User: The target is a DUF5615 domain-containing protein, possibly just one domain of it: MKLFADESIDLPIVENLRKDGHFVLYVAEMEPGIQDNEVLKRANKENAVLLTADKDFGELIFRQGLFSQGIILIRLKGLSPKLKGEIVSRVIQKHSSEIRRVFTVITPSIIRIRK

The starting binder is a nanobody, numbered sequentially along its chain: QVQLVESGGGLVQAGGSLRLSCAASGRTSSIGTMGWFRQAQGKEREFVATIIWSTGTTYYTNSVKGRFTISRDDATNTVYLQMNSLKPEDTAIYYCAADEWVIYSDNPGPEDFEYWGQGTQVTVSS

The predicted pose of the binder on its target:
Amino acid sequence: MKLFADESIDLPIVENLRKDGHFVLYVAEMEPGIQDNEVLKRANKENAVLLTADKDFGELIFRQGLFSQGIILIRLKGLSPKLKGEIVSRVIQKHSSEIRRVFTVITPSIIRIRK
Amino acid sequence: QVQLVESGGGLVQAGGSLRLSCAASGRTSSIGTMGWFRQAQGKEREFVATIIWSTGTTYYTNSVKGRFTISRDDATNTVYLQMNSLKPEDTAIYYCAADEWVIYSDNPGPEDFEYWGQGTQVTVSS
Repeated sequence: MKLFADESIDLPIVENLRKDGHFVLYVAEMEPGIQDNEVLKRANKENAVLLTADKDFGELIFRQGLFSQGIILIRLKGLSPKLKGEIVSRVIQKHSSEIRRVFTVITPSIIRIRK
Repeated sequence: QVQLVESGGGLVQAGGSLRLSCAASGRTSSIGTMGWFRQAQGKEREFVATIIWSTGTTYYTNSVKGRFTISRDDATNTVYLQMNSLKPEDTAIYYCAADEWVIYSDNPGPEDFEYWGQGTQVTVSS
């Protein structure tokens, strides 16, 4: 899966996704500090699923219908970076056919998908 | 709007069986998840079982695993709860619930569901 991770995503999550064979573009490696609207424009231009831990940003994009390939919002605050990476990689791998062009929310106990 | 109507509740002896039905009407094409919660007198509404509409994936609370089965009939937009080996502890008002989100969880809360039926009483006598 092609993913575009904003700066809110921890590096171990990006590393685990790359180990699983995903193509991950990561803002912190490219242009740290770019504005939210530019993050969205870049994700859409790359035809990538946006990966963010920023609840307000993710919900705004969803509400406005501004995503083309989908949004994954992670709500895993408080977990170790290693465990966050394991959870996110497992969810994407298990549900890869369902999470494109939709809004997905990942918490420790629940996965919510809105079509 | 989605409207949910339950049926099939009643009085049954311990060890017996009941089948609950919940018919959905209105904007049913938007339903991602349906299921059942129950509320015993003096207790909070608790999760029983859910089914993801598109995939048929099911979840159950631990106390009903092996005894209850949730199923769906896509043609009639109806979800069923087959309740076998009923115990007095299963006595409660059973509520049908539905939501537009596809919810993968083995312990969802009532706050995860927007639409609710009015409930049907299940009473299991000893």

How does it sit?

Model: It meets the target through its CDR3 loop. The binder's Val102 and Tyr104 form backbone hydrogen bonds with Ile113 and Ile111 in a target strand. Tyr104 also lies against the target's Ile113 and helix residues His95 and Glu98, hydrogen bonding to the glutamate. The binder's Trp101 covers target Phe103, Val105, Arg112, Ile113 and Arg114, while its Ser105 rests on Ile110. Salt bridges join binder Glu100 to target Arg114 and binder Asp112 to target Arg112. All structures and outcomes here are computed predictions, not measurements.

User: What happens with lysine in place of the binder's Asp112?

Model: That design ranks worse than the start, which remains the baseline. Aspartate pairs with the target's Arg112, whereas lysine would bring like charges together. This may be why the complex can no longer be placed reliably.

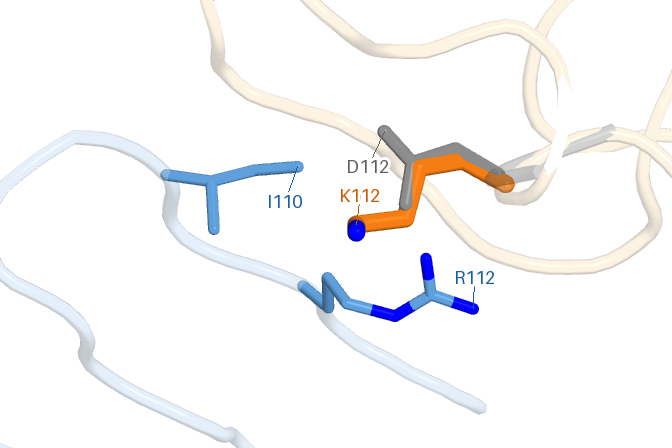
Lysine in place of Asp112, overlaid on the earlier pose near target Ile110 and Arg112, with the old side chain gray, the new one orange and target residues blue. Here and below, any dashes link polar atoms that lie close in one sampled model; the text goes by what most predictions agree on, which may be fewer bonds.

User: And arginine in place of Ile103?

Model: It is inferior by the score. The isoleucine only grazes the target's Ile110, Ile111 and Arg112, and with arginine the pose becomes uncertain. A long, positive side chain probably suits neither the nonpolar neighbours nor the target's arginine.

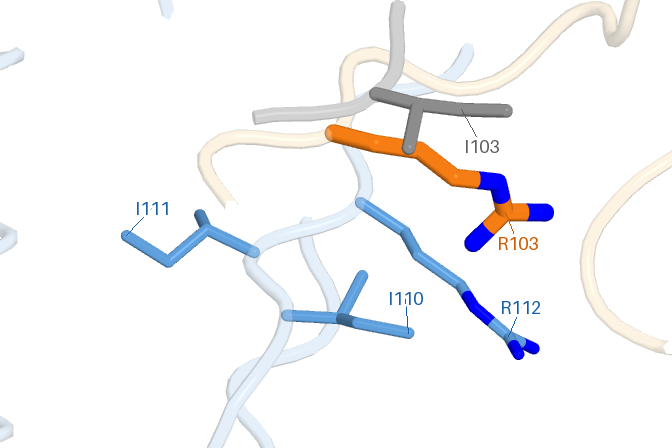
Arginine in place of Ile103, with target Ile110, Ile111 and Arg112.

User: What about arginine in place of Glu100?

Model: This ranks worse too. Glutamate lies against the target's Arg114 and balances its charge. Arginine would likely be repelled there, and no dependable pose emerges.

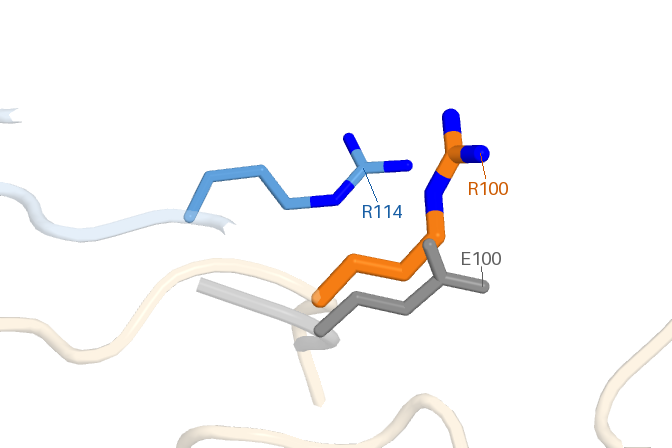
Arginine in place of Glu100, with target Arg114.

User: How does threonine in place of Val102 fare?

Model: It ranks better and becomes the baseline. Threonine keeps the backbone hydrogen bond to the target's Ile113 and now also nestles against that residue. Both side chains branch at the beta carbon, which suits strand pairing, so the gain may come from a closer fit.

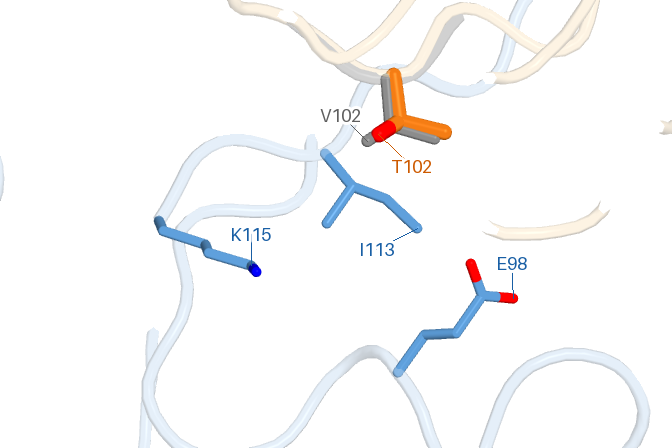
Threonine in place of Val102, with target Glu98, Ile113 and Lys115.

User: On that baseline, what about leucine in place of Ile103?

Model: The design is superior by the score, so leucine is carried forward. Where isoleucine just brushes the target's Ile110 and Ile111, leucine settles against Ile110 and Arg112. Branching farther from the backbone plausibly lets the same nonpolar bulk reach that surface.

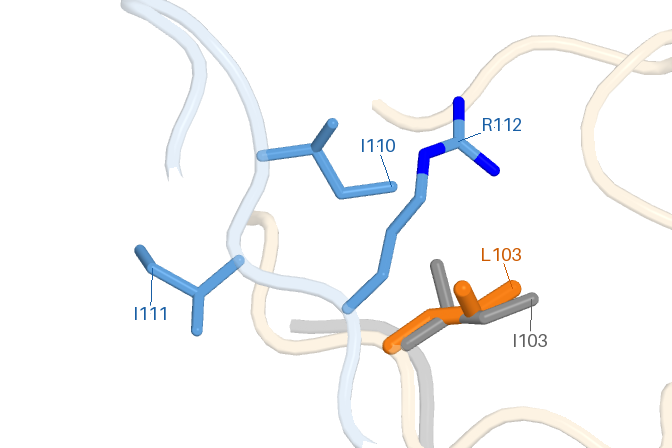
Leucine in place of Ile103, with target Ile110, Ile111 and Arg112.

User: What does glycine in place of Tyr104 do?

Model: It ranks far worse. In the baseline, tyrosine contacts the target's His95, Glu98, Ile111 and Ile113 and hydrogen bonds to Glu98. Glycine removes that whole side chain and may loosen the backbone paired with Ile111. The prediction finds no trustworthy arrangement.

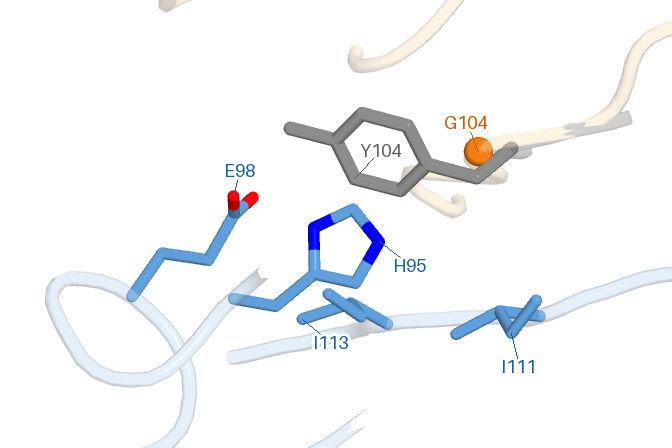
Glycine in place of Tyr104, overlaid on the earlier pose, with target His95, Glu98, Ile111 and Ile113.

User: And glutamine in place of Tyr104?

Model: That is also far inferior by the score, with an uncertain pose. Glutamine could in principle donate a hydrogen bond to the target's Glu98, but its flexible chain probably cannot replace a flat ring between helix and strand.

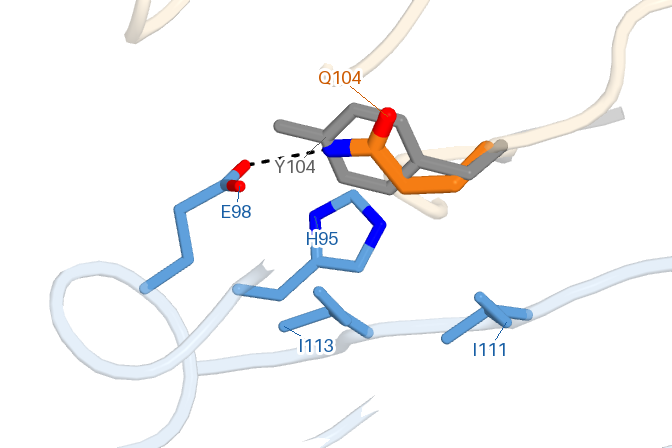
Glutamine in place of Tyr104, with target His95, Glu98, Ile111 and Ile113.

User: What about isoleucine in place of Trp101?

Model: The design ranks far worse. Tryptophan spans the target's Phe103, Val105 and Arg112 through Arg114, and without it the binder has no reliable placement. Isoleucine is hydrophobic too, but presumably too small for so broad a patch.

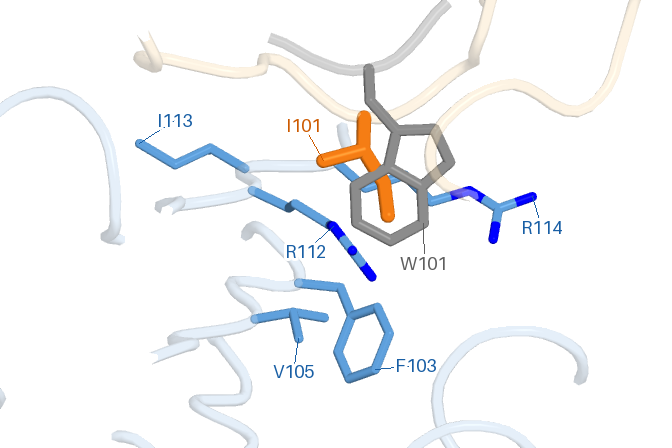
Isoleucine in place of Trp101, with target Phe103, Val105, Arg112, Ile113 and Arg114.

User: How about histidine in place of Tyr104?

Model: It ranks far better and joins Thr102 and Leu103 in the baseline. Histidine retains the contacts with the target's His95, Glu98 and Ile111, including the hydrogen bonds to Glu98 and the Ile111 backbone. It gives up contact with Ile113, while the binder's Thr55, in CDR2, now reaches Glu98. The smaller polar ring may let the binder sit closer to the helix.

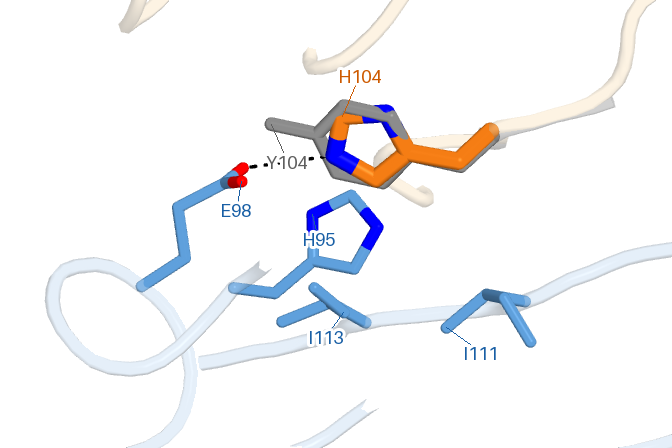
Histidine in place of Tyr104, with target His95, Glu98, Ile111 and Ile113.

User: What happens with glycine in place of Glu100?

Model: It ranks about level with the baseline, which keeps glutamate. The salt bridge to the target's Arg114 disappears, and glycine hardly reaches that residue. The bridge therefore seems dispensable, and the earlier trouble with arginine here more likely reflects its charge or bulk.

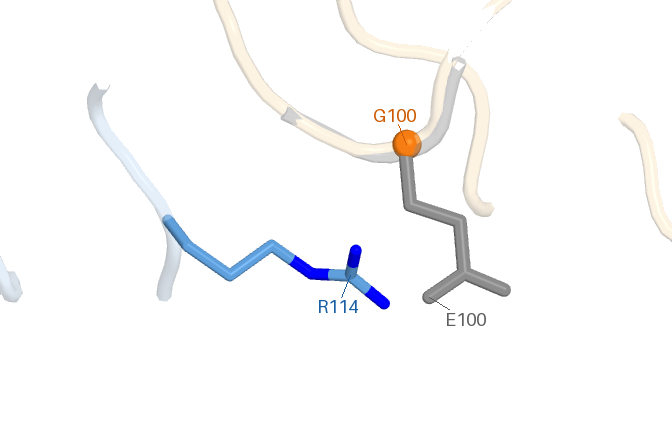
Glycine in place of Glu100, with target Arg114.

User: And tyrosine in place of Trp101?

Model: By the score, it is far inferior. Of the target patch that tryptophan covers, tyrosine holds only Arg114, and the binder's Glu100 loses its salt bridge as well. Being aromatic is apparently not enough, and the breadth of the double ring seems to matter.

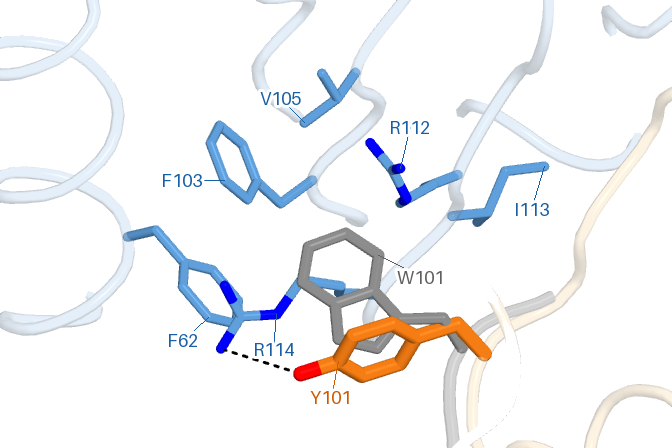
Tyrosine in place of Trp101, with target Phe62, Phe103, Val105, Arg112, Ile113 and Arg114.

User: What about arginine in place of His104?

Model: That ranks far worse. Arginine forms a salt bridge with the target's Glu98 and keeps both the His95 contact and the backbone bond to Ile111. However, it no longer rests against Ile111, and the binder's Thr55 loses touch with Glu98. A ring's fit appears to count for more here than complementary charge.

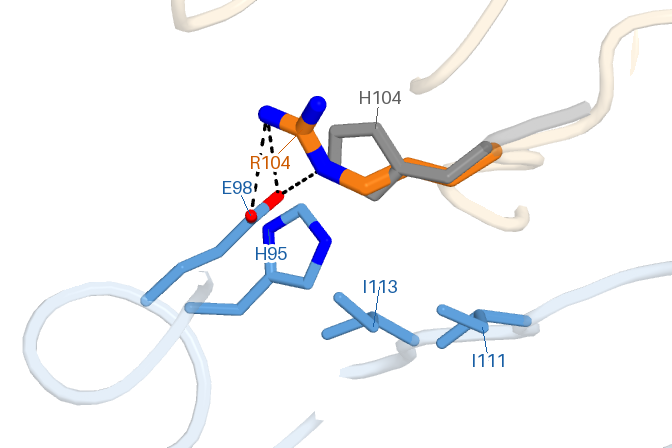
Arginine in place of His104, with target His95, Glu98, Ile111 and Ile113.

User: How does aspartate in place of Leu103 fare?

Model: The change ranks far worse. Aspartate still touches the target's Ile110 and trades leucine's packing on Arg112 for a salt bridge. The binder's Asp99 also pairs with that arginine, while its Asp112 swaps its own bridge for a hydrogen bond involving the backbone. Crowding acids together and drawing a charge out of water may cost more than the new bridges return.

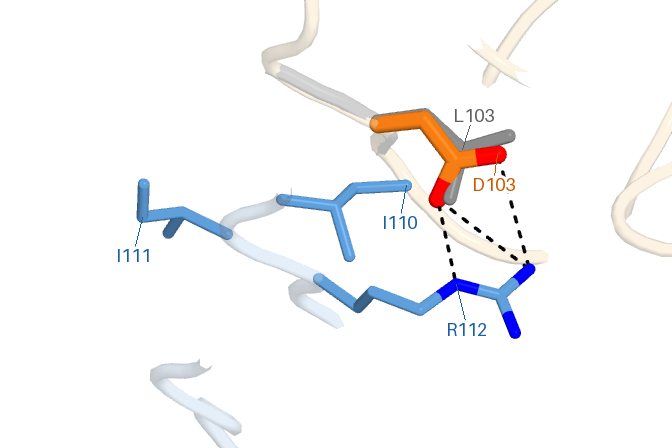
Aspartate in place of Leu103, with target Ile110, Ile111 and Arg112.

User: What about isoleucine in place of Thr55?

Model: The ranking is essentially unchanged, and threonine stays. Either side chain leans on the target's Glu98, suggesting that this contact does not need threonine's hydroxyl.

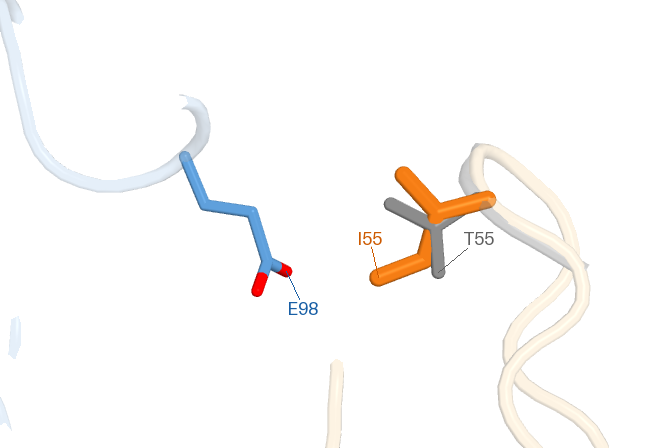
Isoleucine in place of Thr55, with target Glu98.

User: And phenylalanine in place of Ile52?

Model: It is far inferior by the score. This CDR2 isoleucine only skims the target's Glu98. Phenylalanine makes no consistent contact with the target, and the binder's Thr55 comes away from Glu98, so the larger ring may be displacing the loop.

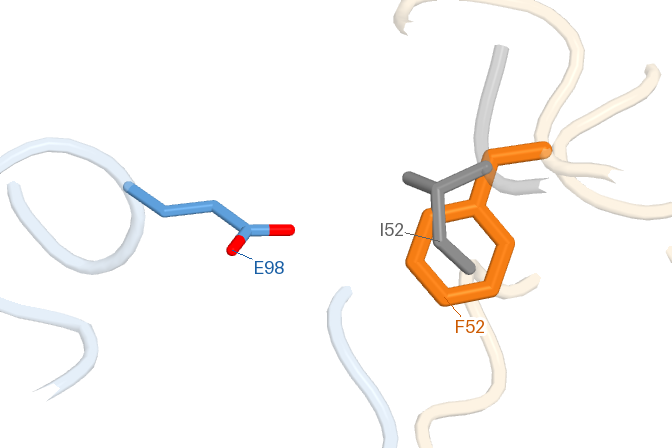
Phenylalanine in place of Ile52, with target Glu98.

User: What does tyrosine in place of Ile52 do?

Model: It likewise ranks far worse. Isoleucine's faint contact with the target's Glu98 gives way to a pose too uncertain to interpret. As with phenylalanine, bulk is a plausible cause.

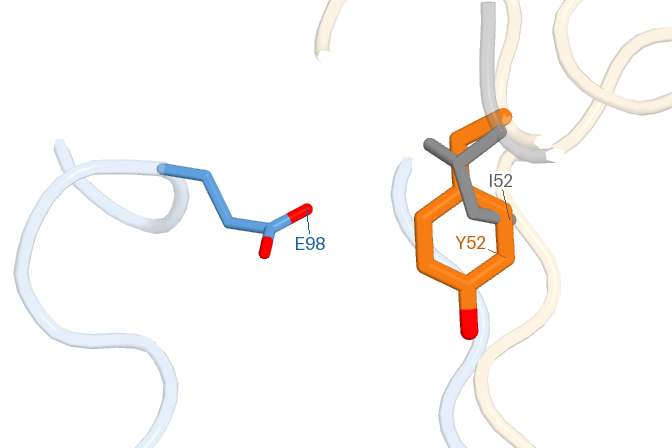
Tyrosine in place of Ile52, with target Glu98.

User: Which design comes out best overall?

Model: The one with threonine in place of Val102, leucine in place of Ile103 and histidine in place of Tyr104. It ranks far better than the start, and its interface is predicted with confidence. Its sequence is: QVQLVESGGGLVQAGGSLRLSCAASGRTSSIGTMGWFRQAQGKEREFVATIIWSTGTTYYTNSVKGRFTISRDDATNTVYLQMNSLKPEDTAIYYCAADEWTLHSDNPGPEDFEYWGQGTQVTVSS

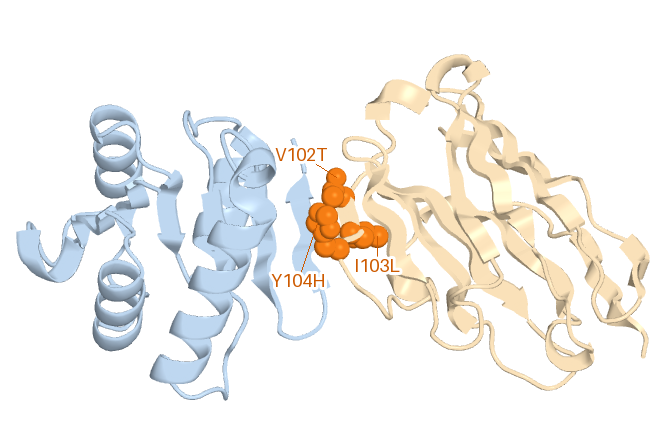
The whole final complex, with the target pale blue, the binder pale orange and the side chains that differ from the start as orange spheres.

User: So what does this target want from a binder?

Model: The predictions favor a CDR3 that pairs its backbone with the target's Ile111 and Ile113, with well-fitted side chains along that stretch. On the binder, that means tryptophan at 101 to cover the patch around target Phe103 and Val105, threonine at 102 against Ile113, and nonpolar leucine at 103 over Ile110 and Arg112. Position 104 favors a ring that can hydrogen bond to target Glu98, with histidine ahead of tyrosine. Aspartate at binder 112 suits the target's Arg112, while position 100 tolerates glycine and position 55 tolerates isoleucine.

They disfavor positive charge at binder positions 100, 103 and 112, near the target's arginines, as well as smaller side chains at 101, loss of the ring at 104 and aromatic bulk at 52. Nor do they reward salt bridges gained at the expense of packing, as with aspartate at 103 or arginine at 104.